Interviewer: The target is the SEC-C motif-containing protein from Desulfuromonas thiophila.

Target sequence: MSLKQLLHLTPAGLIEARLQAVTAGRFGLIYDSYHPQSAFRQQFPLRKDYLRFAAAAALRQCRLLDYQLVQQWHRADHAEVLFWLRLQAPPRPVDAWLELAELDRTAHGWRYRCGYRLSWPEPPAPDTVDPERLRLEGLCF

Starting binder: SKEEANKFLEKLLNASDEEFIKILEKDPEEVARKMLQGDKKLAAKAFYRVLRVIFFYYLSSSSKESQEKGEYLWSTIFEIFGKRYFPVASN

Predicted starting complex, target first:
Amino acid sequence: MSLKQLLHLTPAGLIEARLQAVTAGRFGLIYDSYHPQSAFRQQFPLRKDYLRFAAAAALRQCRLLDYQLVQQWHRADHAEVLFWLRLQAPPRPVDAWLELAELDRTAHGWRYRCGYRLSWPEPPAPDTVDPERLRLEGLCF
Amino acid sequence: SKEEANKFLEKLLNASDEEFIKILEKDPEEVARKMLQGDKKLAAKAFYRVLRVIFFYYLSSSSKESQEKGEYLWSTIFEIFGKRYFPVASN
């Protein structure tokens, strides 16, 4: 169900699909959404190994509570999506993050290349965050 | 320095799994600190390799001793590098 579902998604649509897949435990969709040349795919070259890892690690109860698409940029076959998310991992406090995702277009649609995350308690308004701050200060994954 | 961290991470990423494990077991805090200091895309590659190695060589073992070692290595890397930044992928 994952490759056909991904084919027609916009960059923002791919981000939303990834976020919903985390909550739904659809780790195949998460794996397939990564660009084949991403750091993630280089370290999990076999889909089945990631699925076994994800099922065992589950997945420690991270639940998506909320998210907001803040801003996005497109240029040819490259896109960037700035989005905010709020996660709960009981018994830990609720955590909120701002992420700048970088995506590249492939023959099979847009794919997630990497993201840069910073702790960010409240969703920012558009045009109030310099994406270079995320690239410089954020944790890349 | 960032250049020193990048050289460390590149050597680490070019190592075999056996050599990677030796480096990780010797000083997991140093590995985590180098990942924080280095280029973020190299650090992401190293972090994913740490996850794979800990899972497949330690946590999936039937040996309680190996599982306990893996939990120690994971918690050390996670507390320094991963916890704040990978809540979805954490473990």

Designer: Every structure and binding outcome here comes from a prediction, not a measurement.

Interviewer: What does the binder mutation L51W do to the strength of the complex?

Designer: It is predicted to weaken it. Tryptophan puts a much larger side chain on binder helix 4, but neither version can be placed reliably on the target, so contacts cannot explain the loss. The starting design remains the parent, the best so far and the basis for the next trial.

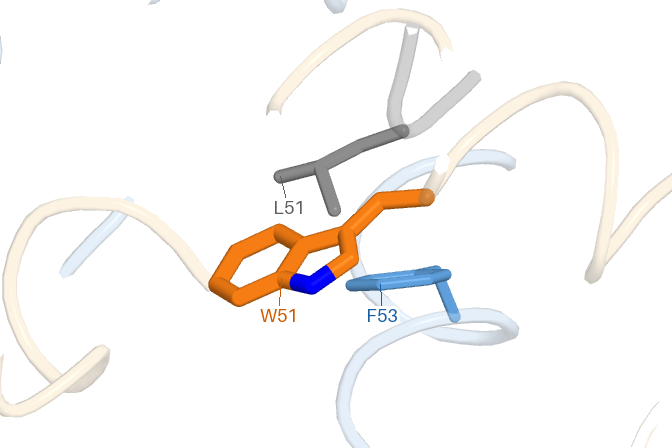
L51W near target F53, with the old side chain in gray, the new one in orange and the target in blue. Each close-up shows one of several predicted models, with close polar atoms joined by dashes; the text follows the consensus of the predictions, so the two can differ.

Interviewer: Is the Y48F variant likely to gain or lose affinity for the target?

Designer: Likely neither; predicted affinity holds, and the parent stays. This removes a hydroxyl from helix 4. With the binding mode uncertain both before and after, the tie says little about whether that group matters.

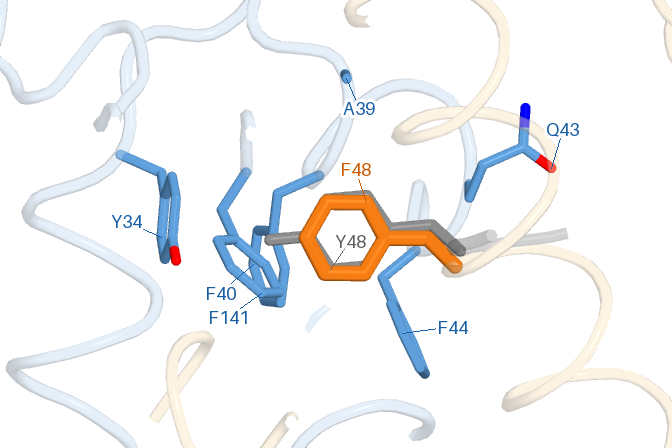
Y48F among target Y34, A39, F40, Q43, F44 and F141.

Interviewer: Is binding impaired by N91T?

Designer: Not at all; it's predicted to improve. The binder now takes a well-defined position, with T91, in its terminal loop, grazing target V22 and C62. Threonine's methyl group may suit those nonpolar neighbors better than asparagine's amide, though such light contact hardly explains the whole change. N91T is carried forward.

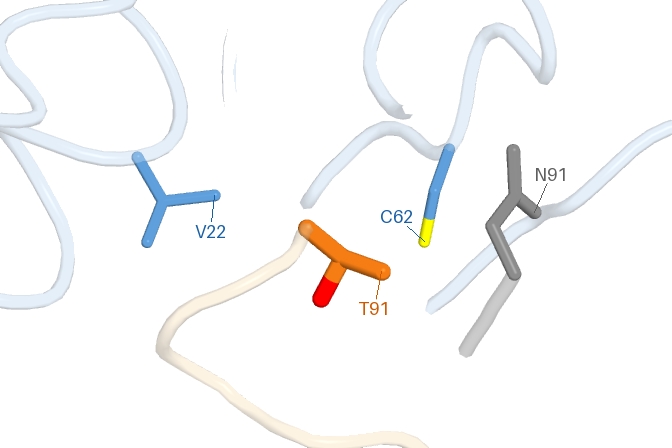
N91T by target V22 and C62, with the old binder laid onto the new pose.

Interviewer: What's Y48F likely to do to binding in this new parent?

Designer: Likely diminish it. Binder Y48 rests against target A39, F40, Q43 and F141, and with phenylalanine the placement becomes uncertain. Since the ring survives, I infer that the hydroxyl helps, perhaps by suiting the polar edge near target Q43, although no hydrogen bond is modelled for it. Tyrosine stays.

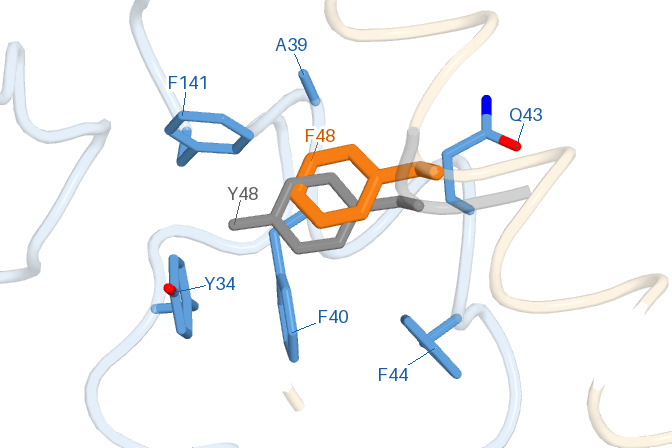
Y48F with target Y34, A39, F40, Q43, F44 and F141 around it.

Interviewer: Is K45L a gain-of-affinity mutation?

Designer: No, it reduces predicted affinity in this parent. Binder K45, on helix 4, lies against target A39 and hydrogen-bonds to Q42. Leucine cannot make that bond, but the variant has no dependable binding mode, so the cause remains open. The parent is unchanged.

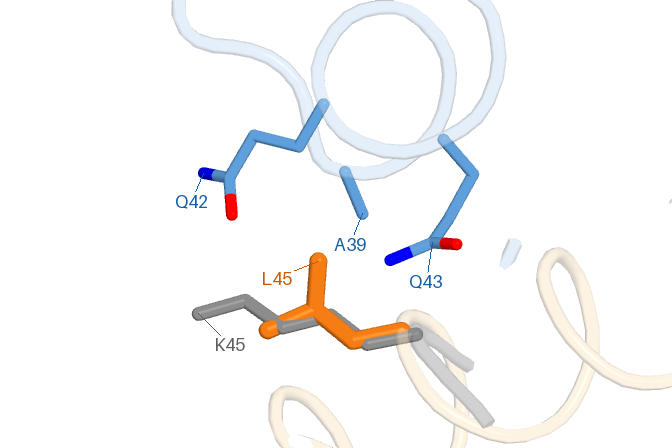
K45L beside target A39, Q42 and Q43.

Interviewer: I'm thinking about V88A for the binder. Worth it?

Designer: Probably, yes. A gain in binding is predicted. On helix 6, valine touches target V22, whereas alanine meets target D95. Alanine is smaller and favors helices more than branched valine does, so it may let this end of the binder settle differently. V88A joins N91T in the parent.

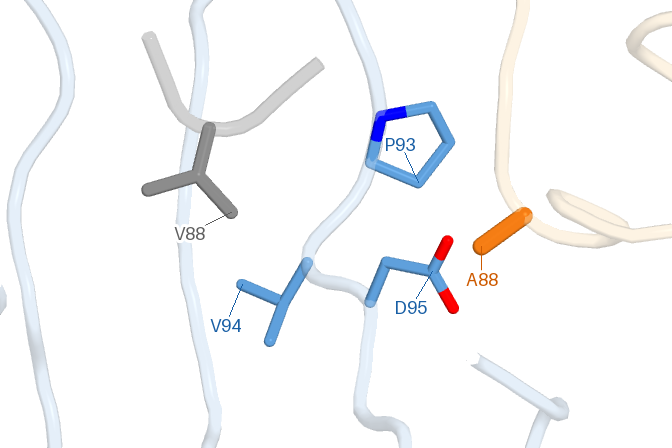
V88A near target P93, V94 and D95, with the old binder laid onto the new pose.

Interviewer: What does F56L do to the strength of the complex?

Designer: Weakens it, in the prediction. Binder F56, on helix 4, lies against target D49 and R52, while leucine finds no lasting contact. A flat ring can cover an arginine side chain, and leucine may lack the reach. Binder K45 picks up target Q43, but the mutation is dropped.

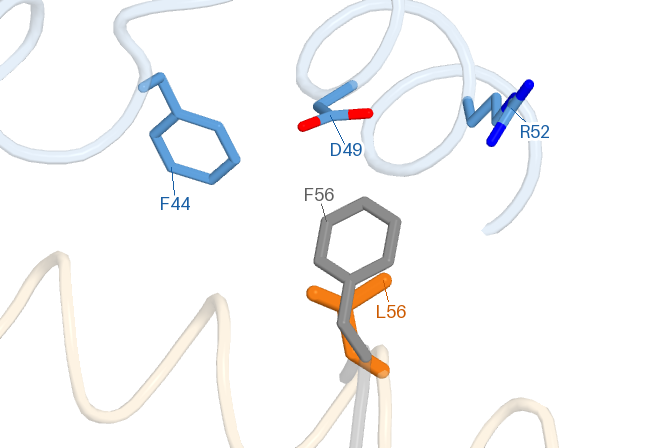
F56L near target F44, D49 and R52.

Interviewer: Assess whether F81I with A89Y is likely to gain or lose affinity.

Designer: Likely neither; computed affinity is about the same. On helix 5, isoleucine keeps phenylalanine's hydrophobic contact with target L139. On helix 6, alanine only brushes target R92 and D95, while tyrosine leans on R92. Both mutations could be neutral, or they could cancel. Neither is kept.

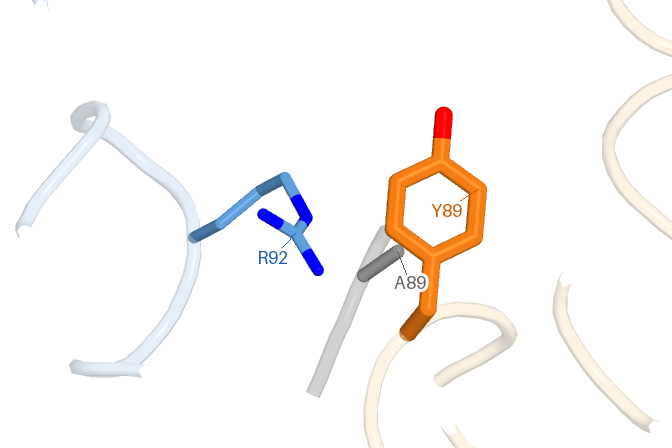
A89Y beside target R92.

Interviewer: Is binding impaired by F55Y?

Designer: Yes, and severely, by prediction. Binder F55, on helix 4, nestles against target R52, F53 and A56; with tyrosine, the complex has no reliable arrangement. The added hydroxyl may crowd this site or be buried without a partner. Phenylalanine stays.

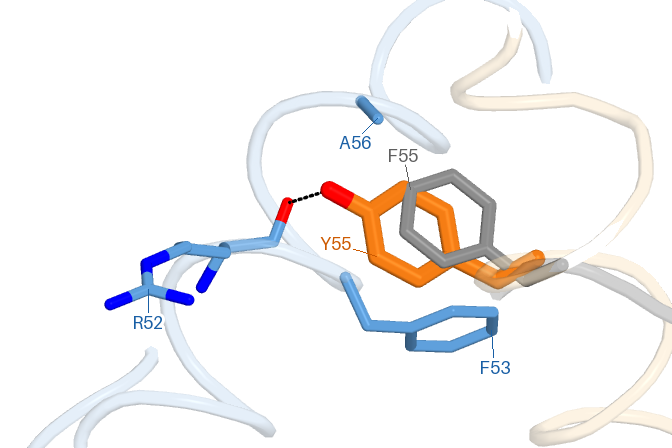
F55Y with target R52, F53 and A56.

Interviewer: What are A88F and A89L together likely to do to binding?

Designer: Likely diminish it. Binder A88 contacts target D95, and A89 skims R92 and D95, but neither larger replacement holds a contact. Elsewhere, binder K40 gains a hydrogen bond to the backbone of target L136, and binder P87 meets target W97. The bulk may fit helix 6 poorly here, though neither mutation can be blamed alone. Both alanines stay.

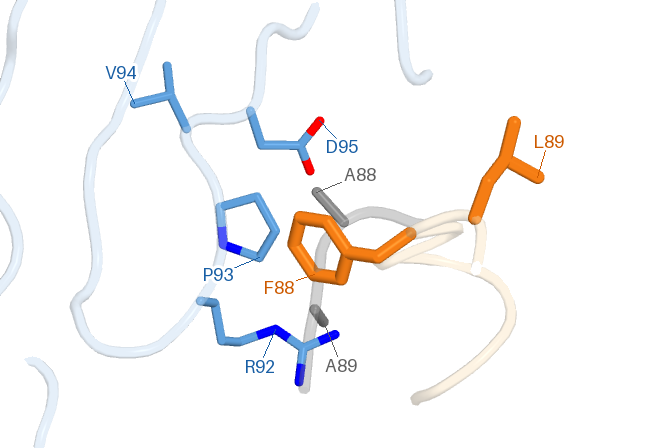
A88F and A89L near target R92, P93, V94 and D95.

Interviewer: Is K40R a gain-of-affinity mutation?

Designer: No, predicted affinity falls sharply. Binder K40, on helix 4, runs along target Y116, R135 and L136 and hydrogen-bonds to the backbone of G138. With arginine, the docking becomes uncertain. The charge is the same, so the site probably needs lysine's compact tip more than a broad guanidinium group. Lysine stays.

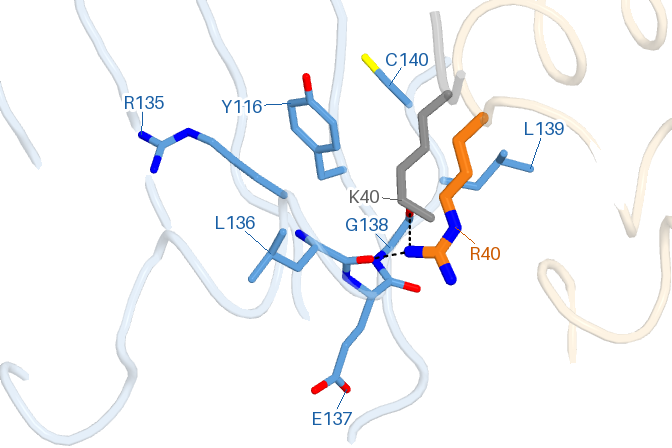
K40R among target Y116, R135, L136, E137, G138, L139 and C140.

Interviewer: How about F56Y? Worth it?

Designer: Probably not; binding is predicted to fall. Tyrosine trades packing against target D49 and R52 for a hydrogen bond to D49, and the binder shifts. Its K40, F78 and P87 gain contacts with target L139, R92 and W97, respectively, while its K40, A44 and K45 lose target Y116, C140 and A39. The new bond apparently does not repay the rearrangement, and the parent stands.

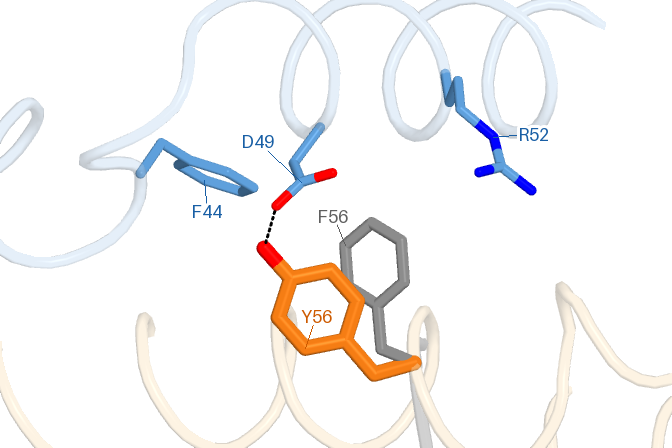
F56Y near target F44, D49 and R52.

Interviewer: What do K40S and P87V together do to the strength of the complex?

Designer: They are predicted to weaken it greatly, and no trustworthy placement remains. Serine is too short to reproduce lysine's packing and its bond to target G138, while valine replaces a helix 6 proline that touches target S119. Given K40R, I suspect the lysine loss, but this trial cannot separate the two. Both are dropped.

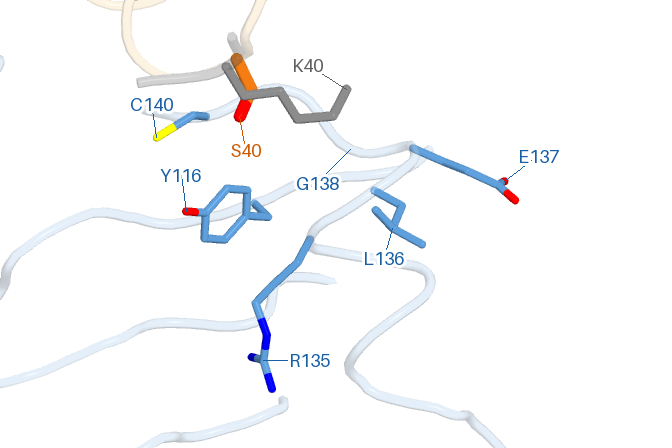
K40S among target Y116, R135, L136, E137, G138 and C140.

Interviewer: Is the F56I variant likely to gain or lose affinity?

Designer: Likely to lose it. Isoleucine keeps target D49 but gives up R52. Binder K40 gains a bond to the backbone of target L136, and binder Y85 reaches target F141, without making up the difference. Leucine, tyrosine and isoleucine all lose the packing against target R52, which suggests that this contact matters. F56 stays.

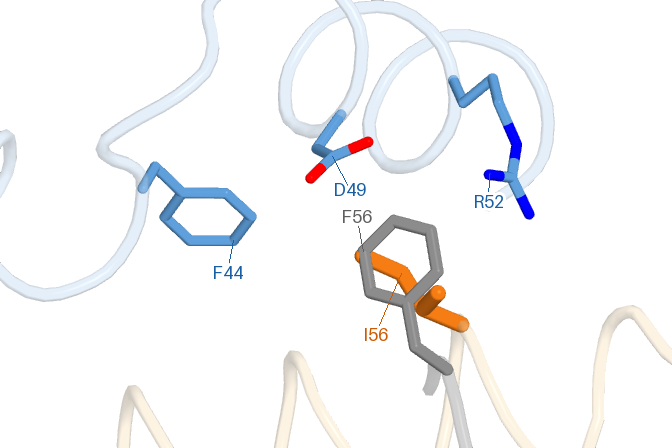
F56I near target F44, D49 and R52.

Interviewer: Is binding impaired by A89M?

Designer: Yes, in the model. Alanine's faint contacts with target R92 and D95 give way to faint ones with Y50 and F53. The binder shifts, bringing its F78 against target R92. Methionine seems to move the interface without finding a snug site of its own, and it is not kept.

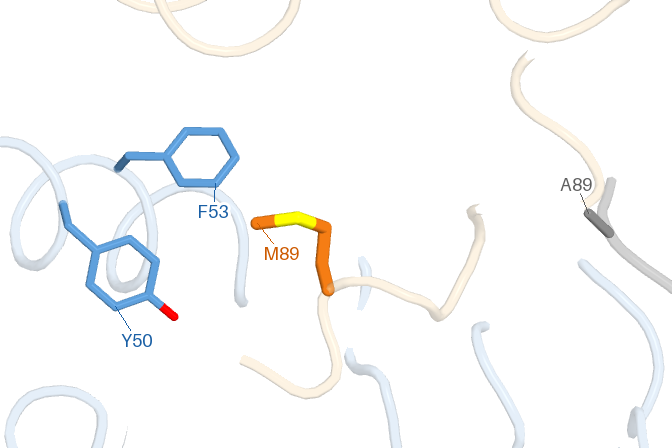
A89M by target Y50 and F53, with the old binder laid onto the new pose.

Interviewer: What's K45L likely to do to binding now that the parent carries V88A?

Designer: Likely enhance it. Leucine keeps the contact with target A39 and replaces the hydrogen bond to Q42 with packing. An exposed hydrogen bond competes with water, so nonpolar contact may be worth more. Only V88A distinguishes this from the earlier K45L trial, so the predicted benefit depends on that background. K45L enters the parent.

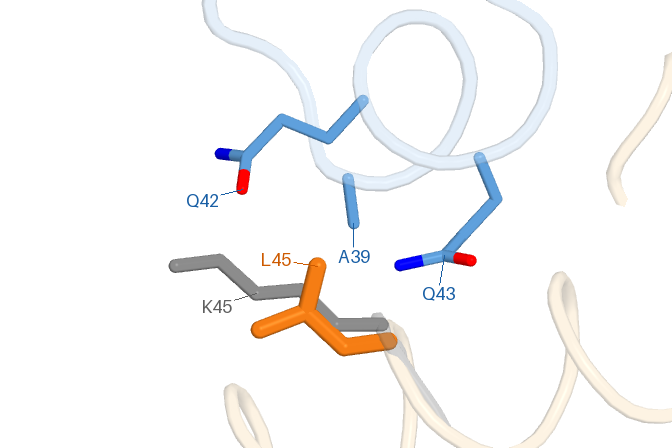
K45L with target A39, Q42 and Q43.

Interviewer: With L45 in place, is Y48F a gain-of-affinity mutation?

Designer: No, it greatly reduces predicted affinity. Tyrosine still sits against target A39, F40, Q43 and F141, and removing its hydroxyl again leaves the placement unresolved. That group seems to matter once the binder has a defined binding mode to lose. Y48 stays.

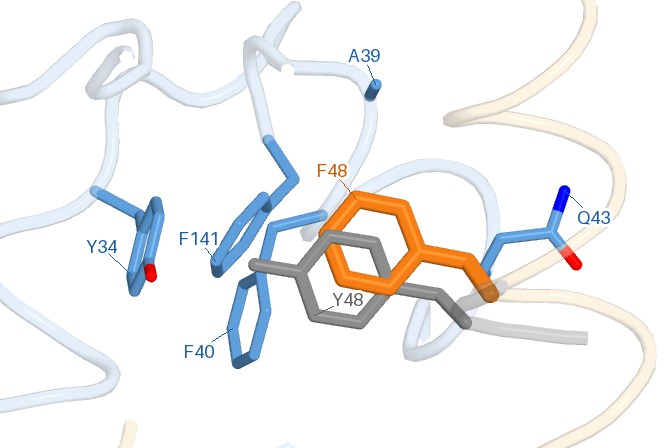
Y48F among target Y34, A39, F40, Q43 and F141.

Interviewer: I'm thinking about R84S with S90F. Worth it?

Designer: Probably, yes. Stronger binding is predicted. Both lie on helix 6. Position 84 exchanges a glancing contact with target R92 for similarly light ones with D95 and W97. At 90, serine only grazes target Y34, whereas phenylalanine settles against Y50, F53 and L59. Covering that hydrophobic patch is a plausible reason, but neither mutation is tested alone. Both are kept.

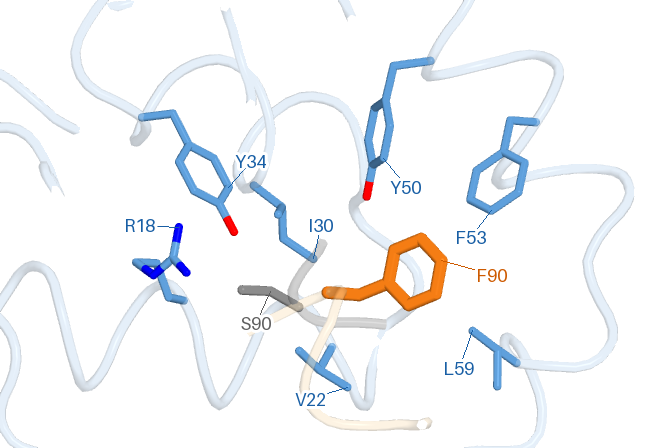
S90F among target R18, V22, I30, Y34, Y50, F53 and L59.

Interviewer: Which design is best overall?

Designer: The one carrying K45L, R84S, V88A, S90F and N91T. It is predicted to bind far better than the start, with a confidently modelled interface.

Final binder: SKEEANKFLEKLLNASDEEFIKILEKDPEEVARKMLQGDKKLAALAFYRVLRVIFFYYLSSSSKESQEKGEYLWSTIFEIFGKSYFPAAFT

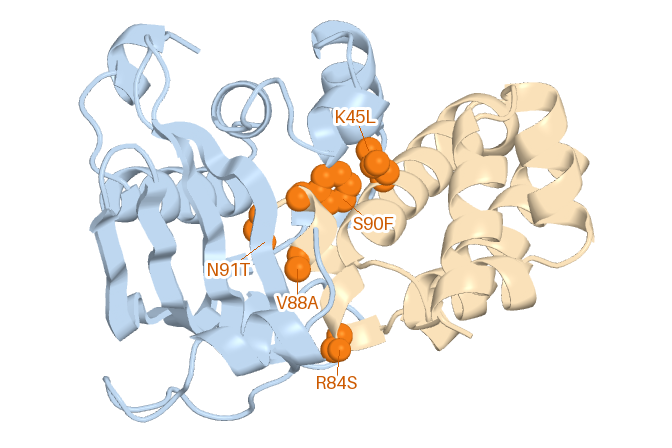
The whole final complex, with the target pale blue, the binder pale orange and side chains that differ from the start as orange spheres.

Interviewer: So what does this target want from a binder?

Designer: The predictions favor closely fitted side chains along helix 4: lysine at 40 to reach the backbone of target G138, tyrosine at 48 against target F40, Q43 and F141, and phenylalanines at 55 and 56 around target R52. Leucine at 45 suits target A39 and Q42 once 88 is alanine. Binder R52 also hydrogen-bonds to target Q43, and binder F47, W74, F81 and F86 add hydrophobic contacts, though none of these is varied alone.

At the binder's far end, they favor a small alanine at 88, finally against target W97, phenylalanine at 90 together with serine at 84, and threonine at 91 beside target V22. The backbones of 88 and 91 hydrogen-bond to target R117, and that of 91 also to R18.

They give no reason to add bulk at 89, and they warn against seemingly conservative swaps: arginine at 40, removing the hydroxyl at 48, adding one at 55 or 56, or replacing the ring at 56 with an aliphatic side chain.